A binder for this site on bacteriohemerythrin, from a Betaproteobacteria bacterium, must cover a largely helical surface where aromatic and aliphatic side chains lie among charged and polar ones. The chemical problem is to bury the first kind without depriving the second of partners. The starting design is a 66-residue minibinder that presents two helices to this surface. All structures and outcomes here are computational predictions, and none comes from an assay.

Target sequence: MDWIAWDDTLDTGHAGMDADHKELAELFNLLRDAVERGAGKAACAQVLDDIIRRAQTHFELEQRLMTQHRYPKAEQHAAEHAMLIGQALDYREGFDMDSATARSALMRFPEVWLAFHILFSDKELAAFLARTRDTPGEQ

Starting binder sequence: MDIEDEEEEKDEIFEIMRELVREYKKFMSRGDGDDEEKEPIKAIFRAIIMALFNILRELFKRELKR

Predicted complex (target, then binder):
């Protein structure tokens, strides 16, 4: 099954965010491929752990950007990060317990999770950052 | 509701979320309005998708308690 196709509607215009998003999409594809080929539980768990670590690192980049530029919606954006990480960790725990629901969710959650976060939150942050870069001032 | 019915409900919720994301992408790609005109519709999509995320998480937590 194809993930939500990566296209330029997901590009934010911020190089750091776009690079992180592409890395996350690649990891999601690795997870899907591992599950589809019947890779062992430990191999799938390692990809899941990589996804969670890269998502946390990506959110840390965004937190730094929001703080540095005094982004007005920083609290709402950070709350979305916490919700998304919390769900991923819940599903990760269920995967360790061999939950069929967790396995099914992990096949589908990343597609909606990543696209939702980009389309509704990261694009808005990237647009804000672009506007503040145009403000005259010391470099 | 038995386990098979709950799995179908989760599958349906995921498909609805995928459809909402696709419809929102189409809405945003039209370029027929400014950002202020699109904000109320964006807020509606966000609220629905957020509600669906929460429903999925609650269904998942209930299953783990069983």
């Amino acid at each position: 099954m194809d993930w939500i196709a990566w296209d330029d509607t997901l590009d934010t215009g911020h190089a750091g965010m776009d690079a992180d998003h592409k890395e996350l999409a690649e990891l999601f594809n690795l997870l899907r491929d591992a599950v589809e080929r019947g890779a062992g539980k430990a191999a799938c768990a390692q990809v899941l752990d990589d996804i969670i670590r890269r998502a946390q690192t990506h959110f840390e980049l965004e937190q730094r950007l929001m703080t540095q530029h005094r982004y007005p919606k920083a609290e709402q954006h950070a709350a979305e990060h916490a919700m998304l990480i919390g769900q991923a960790l819940d599903y990760r725990e269920g995967f360790d317990m061999d939950s069929a629901t967790a396995r099914s969710a992990l096949m589908r959650f990343p597609e909606v999770w990543l696209a939702f976060h980009i389309l509704f939150s990261d694009k808005e942050l990237a647009a804000f950052l672009a506007r503040t870069r145009d403000t005259p001032g010391e470099q | 509701m038995d386990i098979e019915d709950e799995e179908e409900e989760k599958d349906e919720i995921f498909e609805i979320m995928r459809e909402l994301v696709r419809e929102y992408k189409k809405f945003m790609s039209r370029g027929d309005g400014d950002d202020e005109e699109k904000e109320p519709i964006k807020a509606i999509f966000r609220a629905i998708i957020m509600a669906l995320f929460n429903i999925l998480r609650e269904l998942f937590k209930r299953e783990l308690k069983r």

Each mutant is made from the incumbent, the best design so far, and compared with it. Replacements are always in the binder.

The first mutant carries K10Q, in helix 1, where the lysine rests against target T101. With this replacement, the target is predicted to find the binder a tighter partner. The glutamine hydrogen-bonds to the backbone of T101 and lies against target A105, so a neutral amide may suit this spot better than a long, charged side chain. K10Q is carried forward.

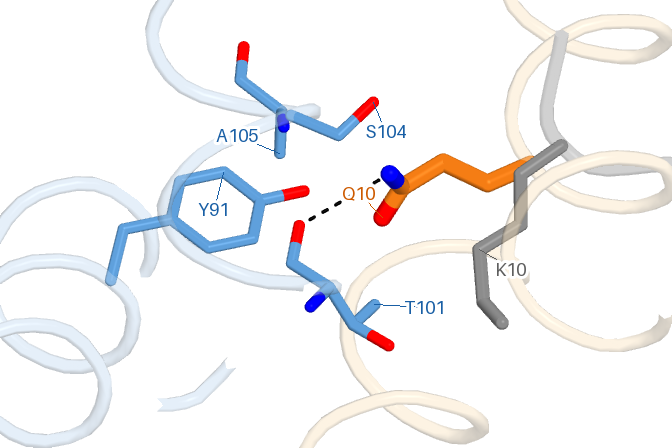
K10Q near target Y91, T101, S104 and A105, with the old side chain gray, the new one orange and target residues blue. These views use one predicted model apiece and draw its polar contacts as dashes; the text follows the consensus of the predictions, so the two can differ.

R46N and F53L both lie in helix 2. R46 forms a salt bridge with target E80 and touches Q76, F116, F120 and S121, while F53 sits among target M83, L84, F109, V112, W113 and F116. This mutant is probably looser than the incumbent. The asparagine reaches only F120, the leucine gives up L84, F109, V112 and W113, and binder K42 loses its target contacts. Either shortened side chain could be responsible.

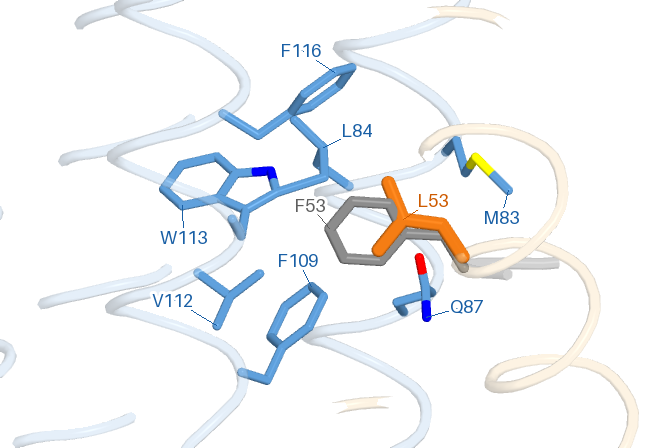
F53L among target M83, L84, Q87, F109, V112, W113 and F116.

The next mutant combines F14R, Y24F and R57F. In helix 1, F14 lies against target A105, R108 and F109, and Y24 against F120; in helix 2, R57 pairs with target D90 and touches G86 and Q87. Swap these in and the modelled binder ends up far weaker. No reliable pose emerges, so new contacts cannot be assigned. Placing a positive charge on a nonpolar patch beside target R108 is one plausible cause, though the replacements cannot be separated.

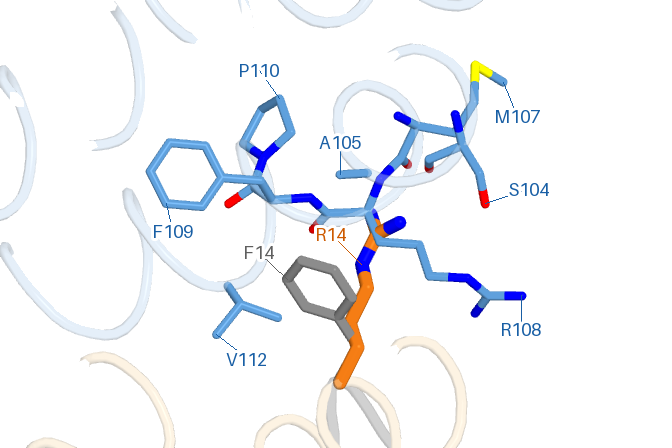
F14R, laid onto the earlier design's pose, near target A105, R108, F109 and V112.

D11Y replaces a helix 1 aspartate that forms a salt bridge with target R108. Compared with the incumbent, this mutant shows essentially no change in predicted affinity. The tyrosine lies against R108, perhaps trading the charge pair for packing of similar value. D11 stays.

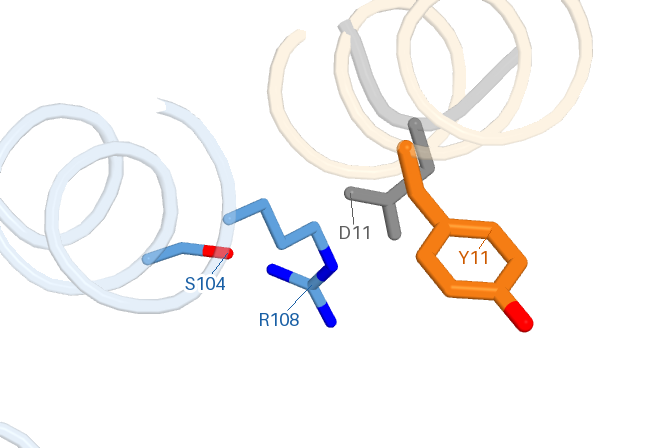
D11Y beside target S104 and R108.

K25R, S29R and F60H come together. In helix 1, K25 pairs with target D7 and touches T9 and L119, while S29 has no lasting contact; in helix 2, F60 rests on target D90, Y91, T101 and A102. The target is expected to find this mutant a tighter partner. R25 keeps the D7 bridge, adds hydrogen bonds to target T9 and the A5 backbone, and reaches target L10. R29 pairs with target D7 and D8, and H60 hydrogen-bonds to T101 and the D90 backbone. Each plausibly matches its polar surroundings better, but none can be credited alone. All three enter the incumbent.

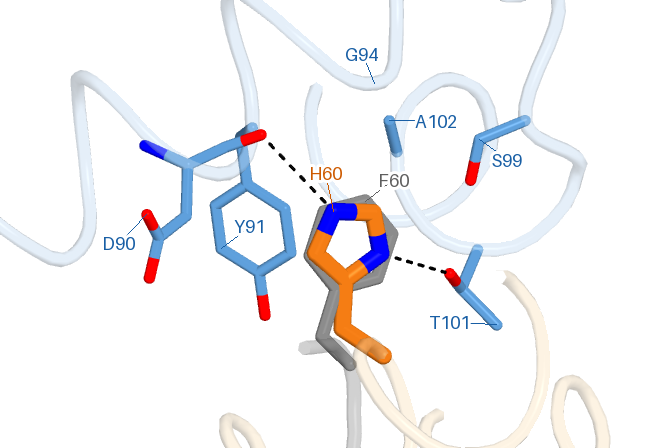
F60H near target D90, Y91, T101 and A102.

I3T alters a residue at the start of helix 1 that only grazes target A100. The mutant is probably indistinguishable from the incumbent. Threonine makes the same glancing contact, and the bridge from binder D11 to target R108 lapses without evident cost. I3 is retained.

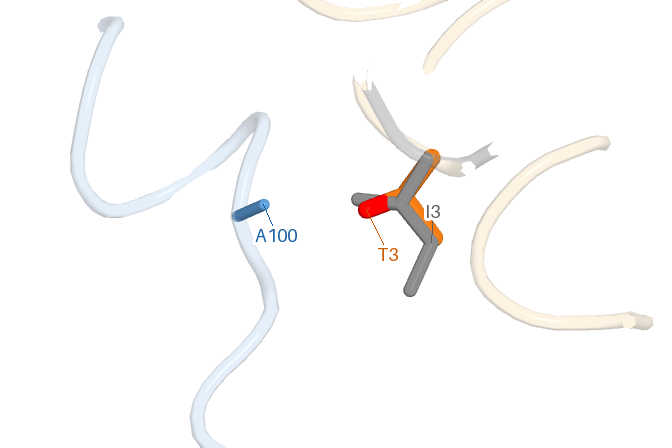
I3T beside target A100.

I13L changes a helix 1 residue with no persistent target contact. Swap it in and the binder is predicted to bind much like the incumbent. Leucine also stays clear of the target, and the few contacts gained elsewhere apparently add little. I13 remains.

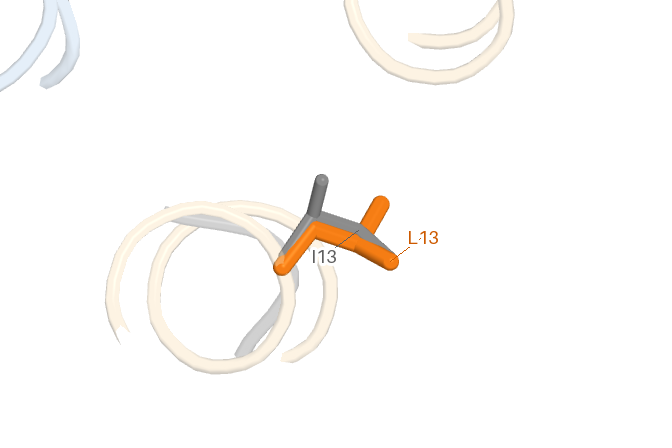
I13L, with no target residue close enough to be drawn.

Q10N shortens the amide that bonds to the backbone of target T101, while E39V removes a helix 2 carboxylate near the like charge of target E124. Against the incumbent, computed affinity is about the same. The asparagine touches target T101 and S104 without the hydrogen bond, and the valine makes no steady contact. Lost bonding and relieved repulsion may cancel, or both may be minor. Neither replacement is kept.

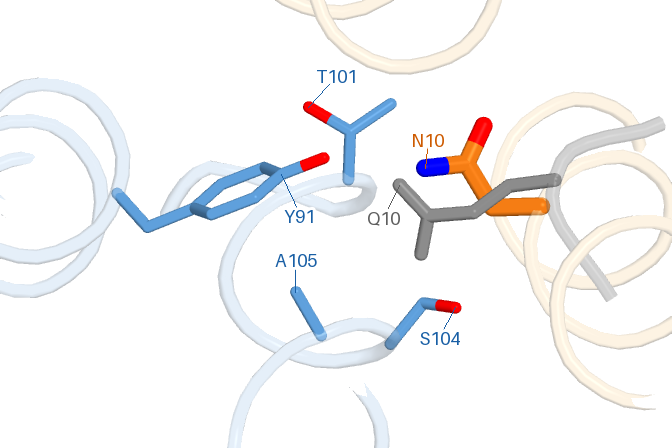
Q10N near target Y91, T101, S104 and A105.

R25H and K42Y replace two basic residues: R25, bonded to target A5, D7 and T9, and K42 in helix 2, which lies on target F120 and pairs with E124. The target is predicted to find this mutant a looser partner. The histidine merely touches T9 and L119, while the tyrosine rests on F120 and bonds to its backbone. Both salt bridges disappear, which likely contributes to the loss.

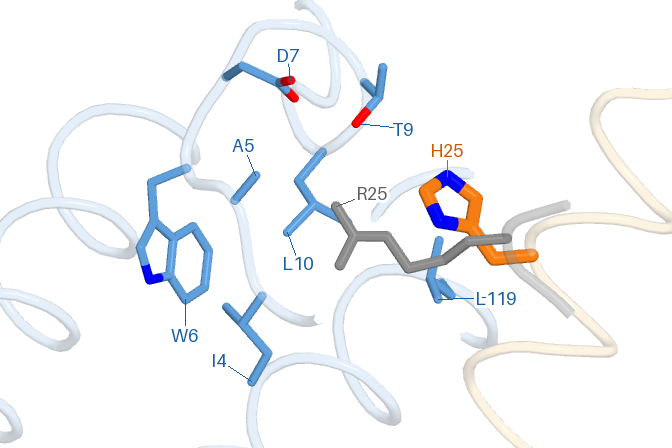
R25H near target A5, D7, T9, L10 and L119.

F14I is paired with E39L. The F14 ring now covers target A105, R108, F109 and V112, and E39 sits near target E124. This mutant is probably looser than the incumbent. The isoleucine misses V112, the leucine has no regular partner, and binder Q10 and H60 lose their hydrogen bonds to target T101. The smaller side chain at position 14 may let the binder settle differently, although E39L could also contribute.

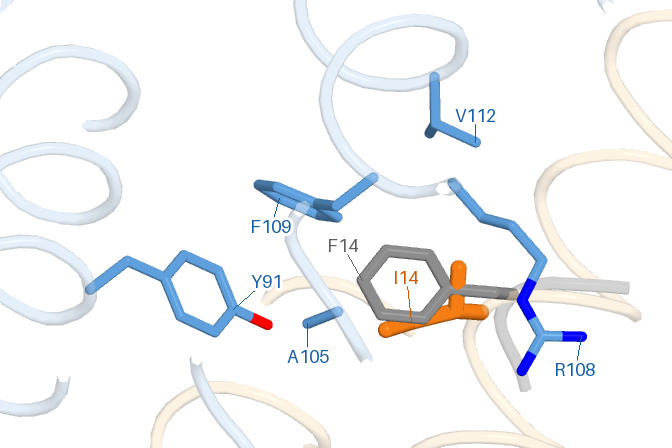
F14I near target Y91, A105, R108, F109 and V112.

E7P changes a helix 1 residue touching target A100, and K42I changes the lysine paired with target E124. Swap in both and the binder ends up weaker in the prediction. The proline still meets A100 and the isoleucine still lies on target F120, but the salt bridge is gone, as are the contacts of binder M28 with target L119 and K123. The missing charge, or proline's disturbance of the helix, could account for the result.

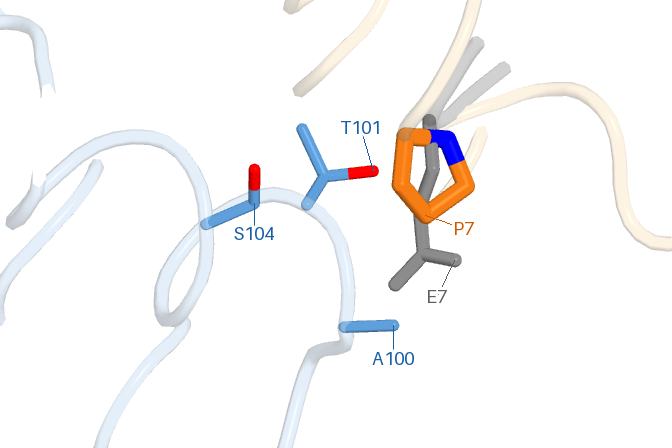
E7P near target A100, T101 and S104.

F14L, made alone, replaces the ring lying on target A105, R108, F109 and V112. Relative to the incumbent, the mutant shows a loss of predicted affinity. Like isoleucine, leucine misses V112, and binder Q10 and H60 again lose their bonds to target T101. The V112 contact also lapsed in the Q10N/E39V mutant without apparent penalty, so the ring's value may lie more broadly in how it seats the binder.

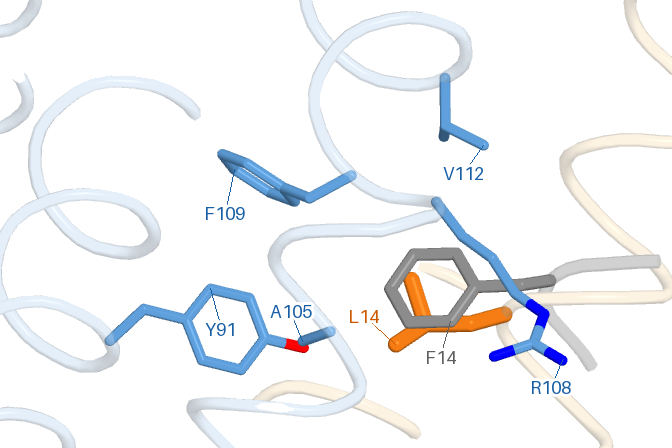
F14L near target Y91, A105, R108, F109 and V112.

Q10H replaces the glutamine bonded to target T101, and L64F the leucine near the end of helix 2 that touches target M97. The target is expected to find this partner about equal to the incumbent. The histidine hydrogen-bonds to target Y91 and S104, and the phenylalanine spreads over G94, M97 and S99, but binder R57 loses its bridge to target D90. These changes may offset one another, and neither replacement is adopted.

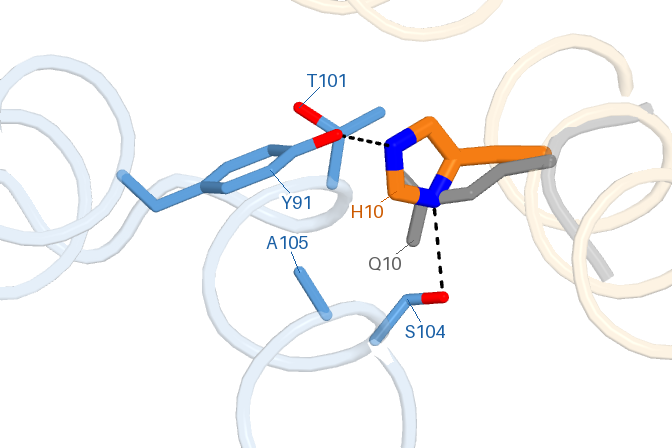
Q10H near target Y91, T101, S104 and A105.

R18L and M28I both lie in helix 1, where R18 forms a salt bridge with target E111 and M28 touches target L119 and K123. This mutant is probably tighter than the incumbent. The leucine rests on E111 and V112, and the isoleucine turns to target T9. Extra nonpolar cover of V112 may be worth more than an exposed charge pair, but the credit cannot be divided. Both replacements are carried forward.

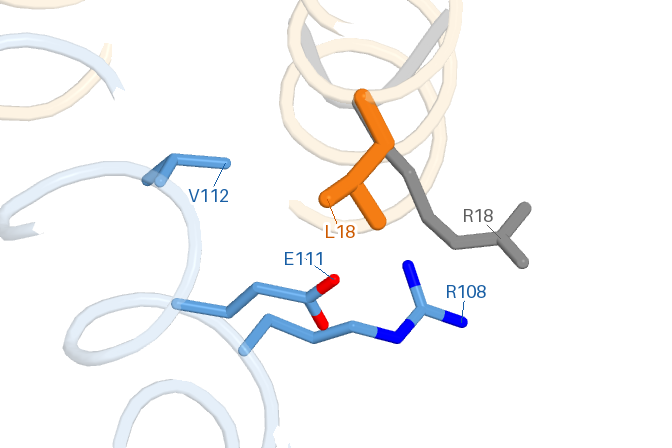
R18L near target R108, E111 and V112.

F53M replaces the helix 2 ring nestled among target M83, L84, F109, V112 and F116. Swap it in and the modelled binder ends up weaker. Methionine keeps L84, V112 and F116 but loses M83 and F109. Leucine also failed to reach F109, which suggests that this hydrophobic hollow is better filled by a broad, rigid ring than by an aliphatic chain.

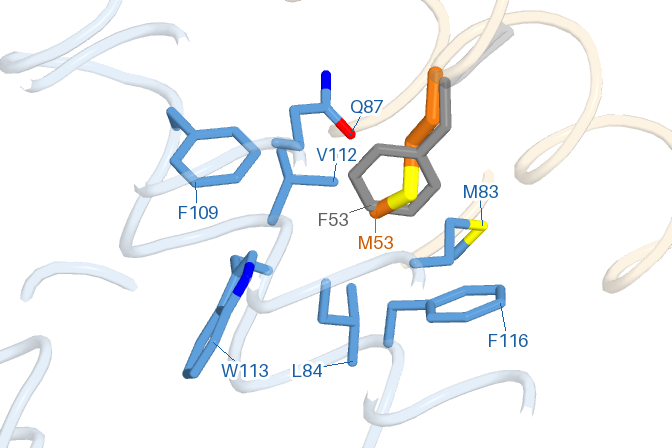
F53M among target M83, L84, Q87, F109, V112, W113 and F116.

K42E, E63D and L64F all fall in helix 2. K42 pairs with target E124, E63 hydrogen-bonds along target S99, A100 and T101, and L64 touches target M97. Compared with the incumbent, the mutant loses predicted affinity. E42 stays on target F120 without the salt bridge, D63 retains only a bond to T101, and F64 again covers G94, M97 and S99. Since L64F appeared earlier without net harm, the charge reversal and the shortened acid are the likelier causes.

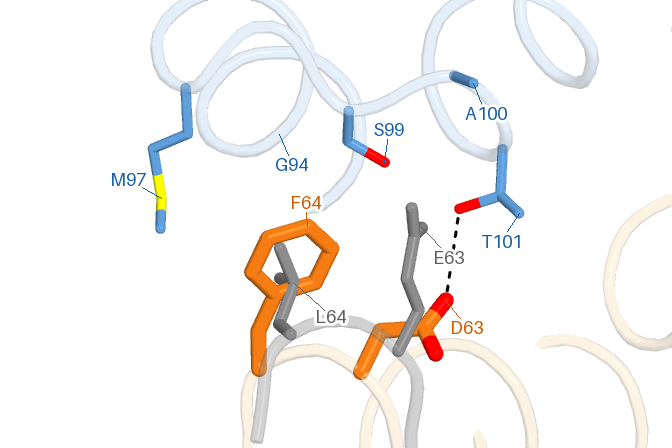
E63D and L64F near target G94, M97, S99, A100 and T101.

F14P, M17Y and R25K alter helix 1. F14 covers the patch around target F109, M17 touches target V112, and R25 bonds to target A5, D7 and T9. The target is predicted to find this mutant a far looser partner. The complex has no dependable pose from which to read contacts. Proline both removes the ring and interrupts helical hydrogen bonding, making it a natural suspect, though the other replacements cannot be cleared.

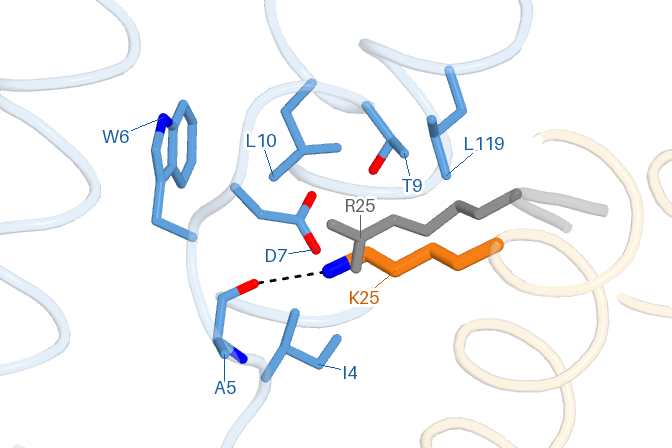
R25K near target A5, D7, T9, L10 and L119.

L56T changes a helix 2 leucine that just brushes target Q87 and Y91. The mutant is probably on a par with the incumbent. Threonine gains a hydrogen bond to Q87, which may do little more than replace a bond to water. L56 stays.

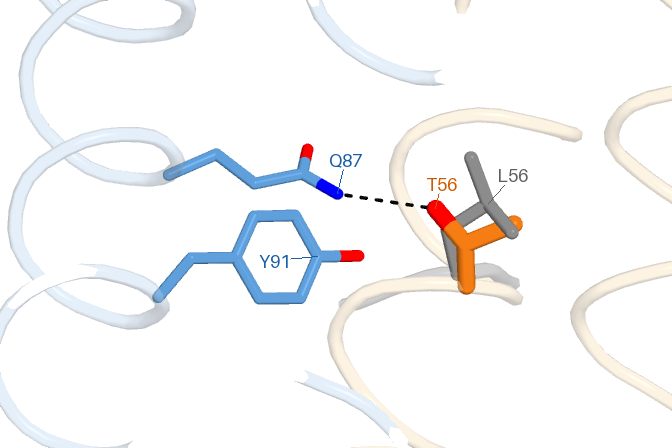
L56T beside target Q87 and Y91.

E7V and E15R replace two glutamates of helix 1, the former skimming target A100, T101 and S104 and the latter paired with target R108. Swap them in and the binder is expected to bind about as well as the incumbent. The valine settles against A100 and T101, while the arginine brings a like charge near R108. Better packing may offset the repulsion, or both positions may matter little. Neither replacement is retained.

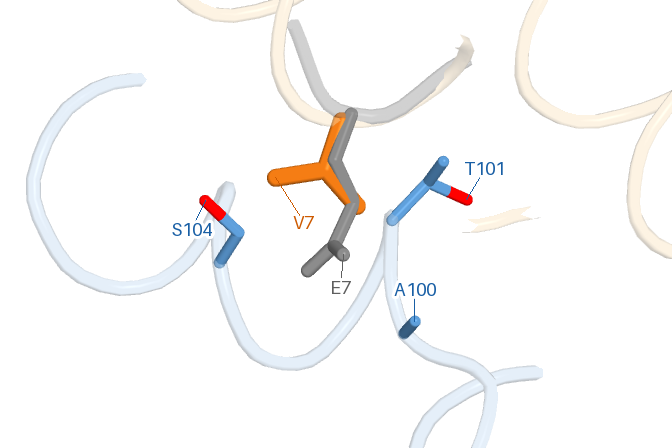
E7V near target A100, T101 and S104.

The best design overall is therefore the incumbent carrying K10Q, R18L, K25R, M28I, S29R and F60H. Its interface is modelled with confidence, and it is predicted to bind far better than the starting design.

Final binder sequence: MDIEDEEEEQDEIFEIMLELVREYRKFIRRGDGDDEEKEPIKAIFRAIIMALFNILRELHKRELKR

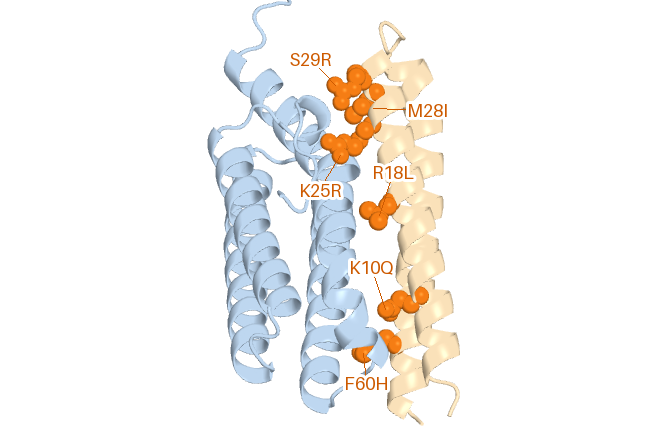
The final complex, with the target pale blue, the binder pale orange and side chains that differ from the start as orange spheres.

For this target, the predictions favor a hydrophobic center built on phenylalanines at binder positions 14 and 53, which both meet target F109 and V112. Each loses predicted affinity when it alone is made aliphatic. Around them, binder M17 and L18 cover target V112, while Y24, F45, I49 and M50 lie over the surface formed by target M83, F116, L119 and F120, although these contacts are not tested singly.

At the rim, the predictions favor long basic side chains facing the target's acids: binder R25 and R29 toward D7 and D8, K42 toward E124, and R46 toward E80. Around target T101 they favor hydrogen-bonding groups, namely binder Q10, H60 and E63. Apart from the glutamine, this evidence comes from combined replacements and is less certain. Binder positions 3, 11, 13 and 56 tolerate the changes tried, and the charge pairs with target R108 and E111 appear dispensable. The changes to avoid, on these predictions, are loss of either central ring, removal or reversal of the charge at position 42, shortening of the side chains at 25, 46 and 63, and, more tentatively, proline within helix 1.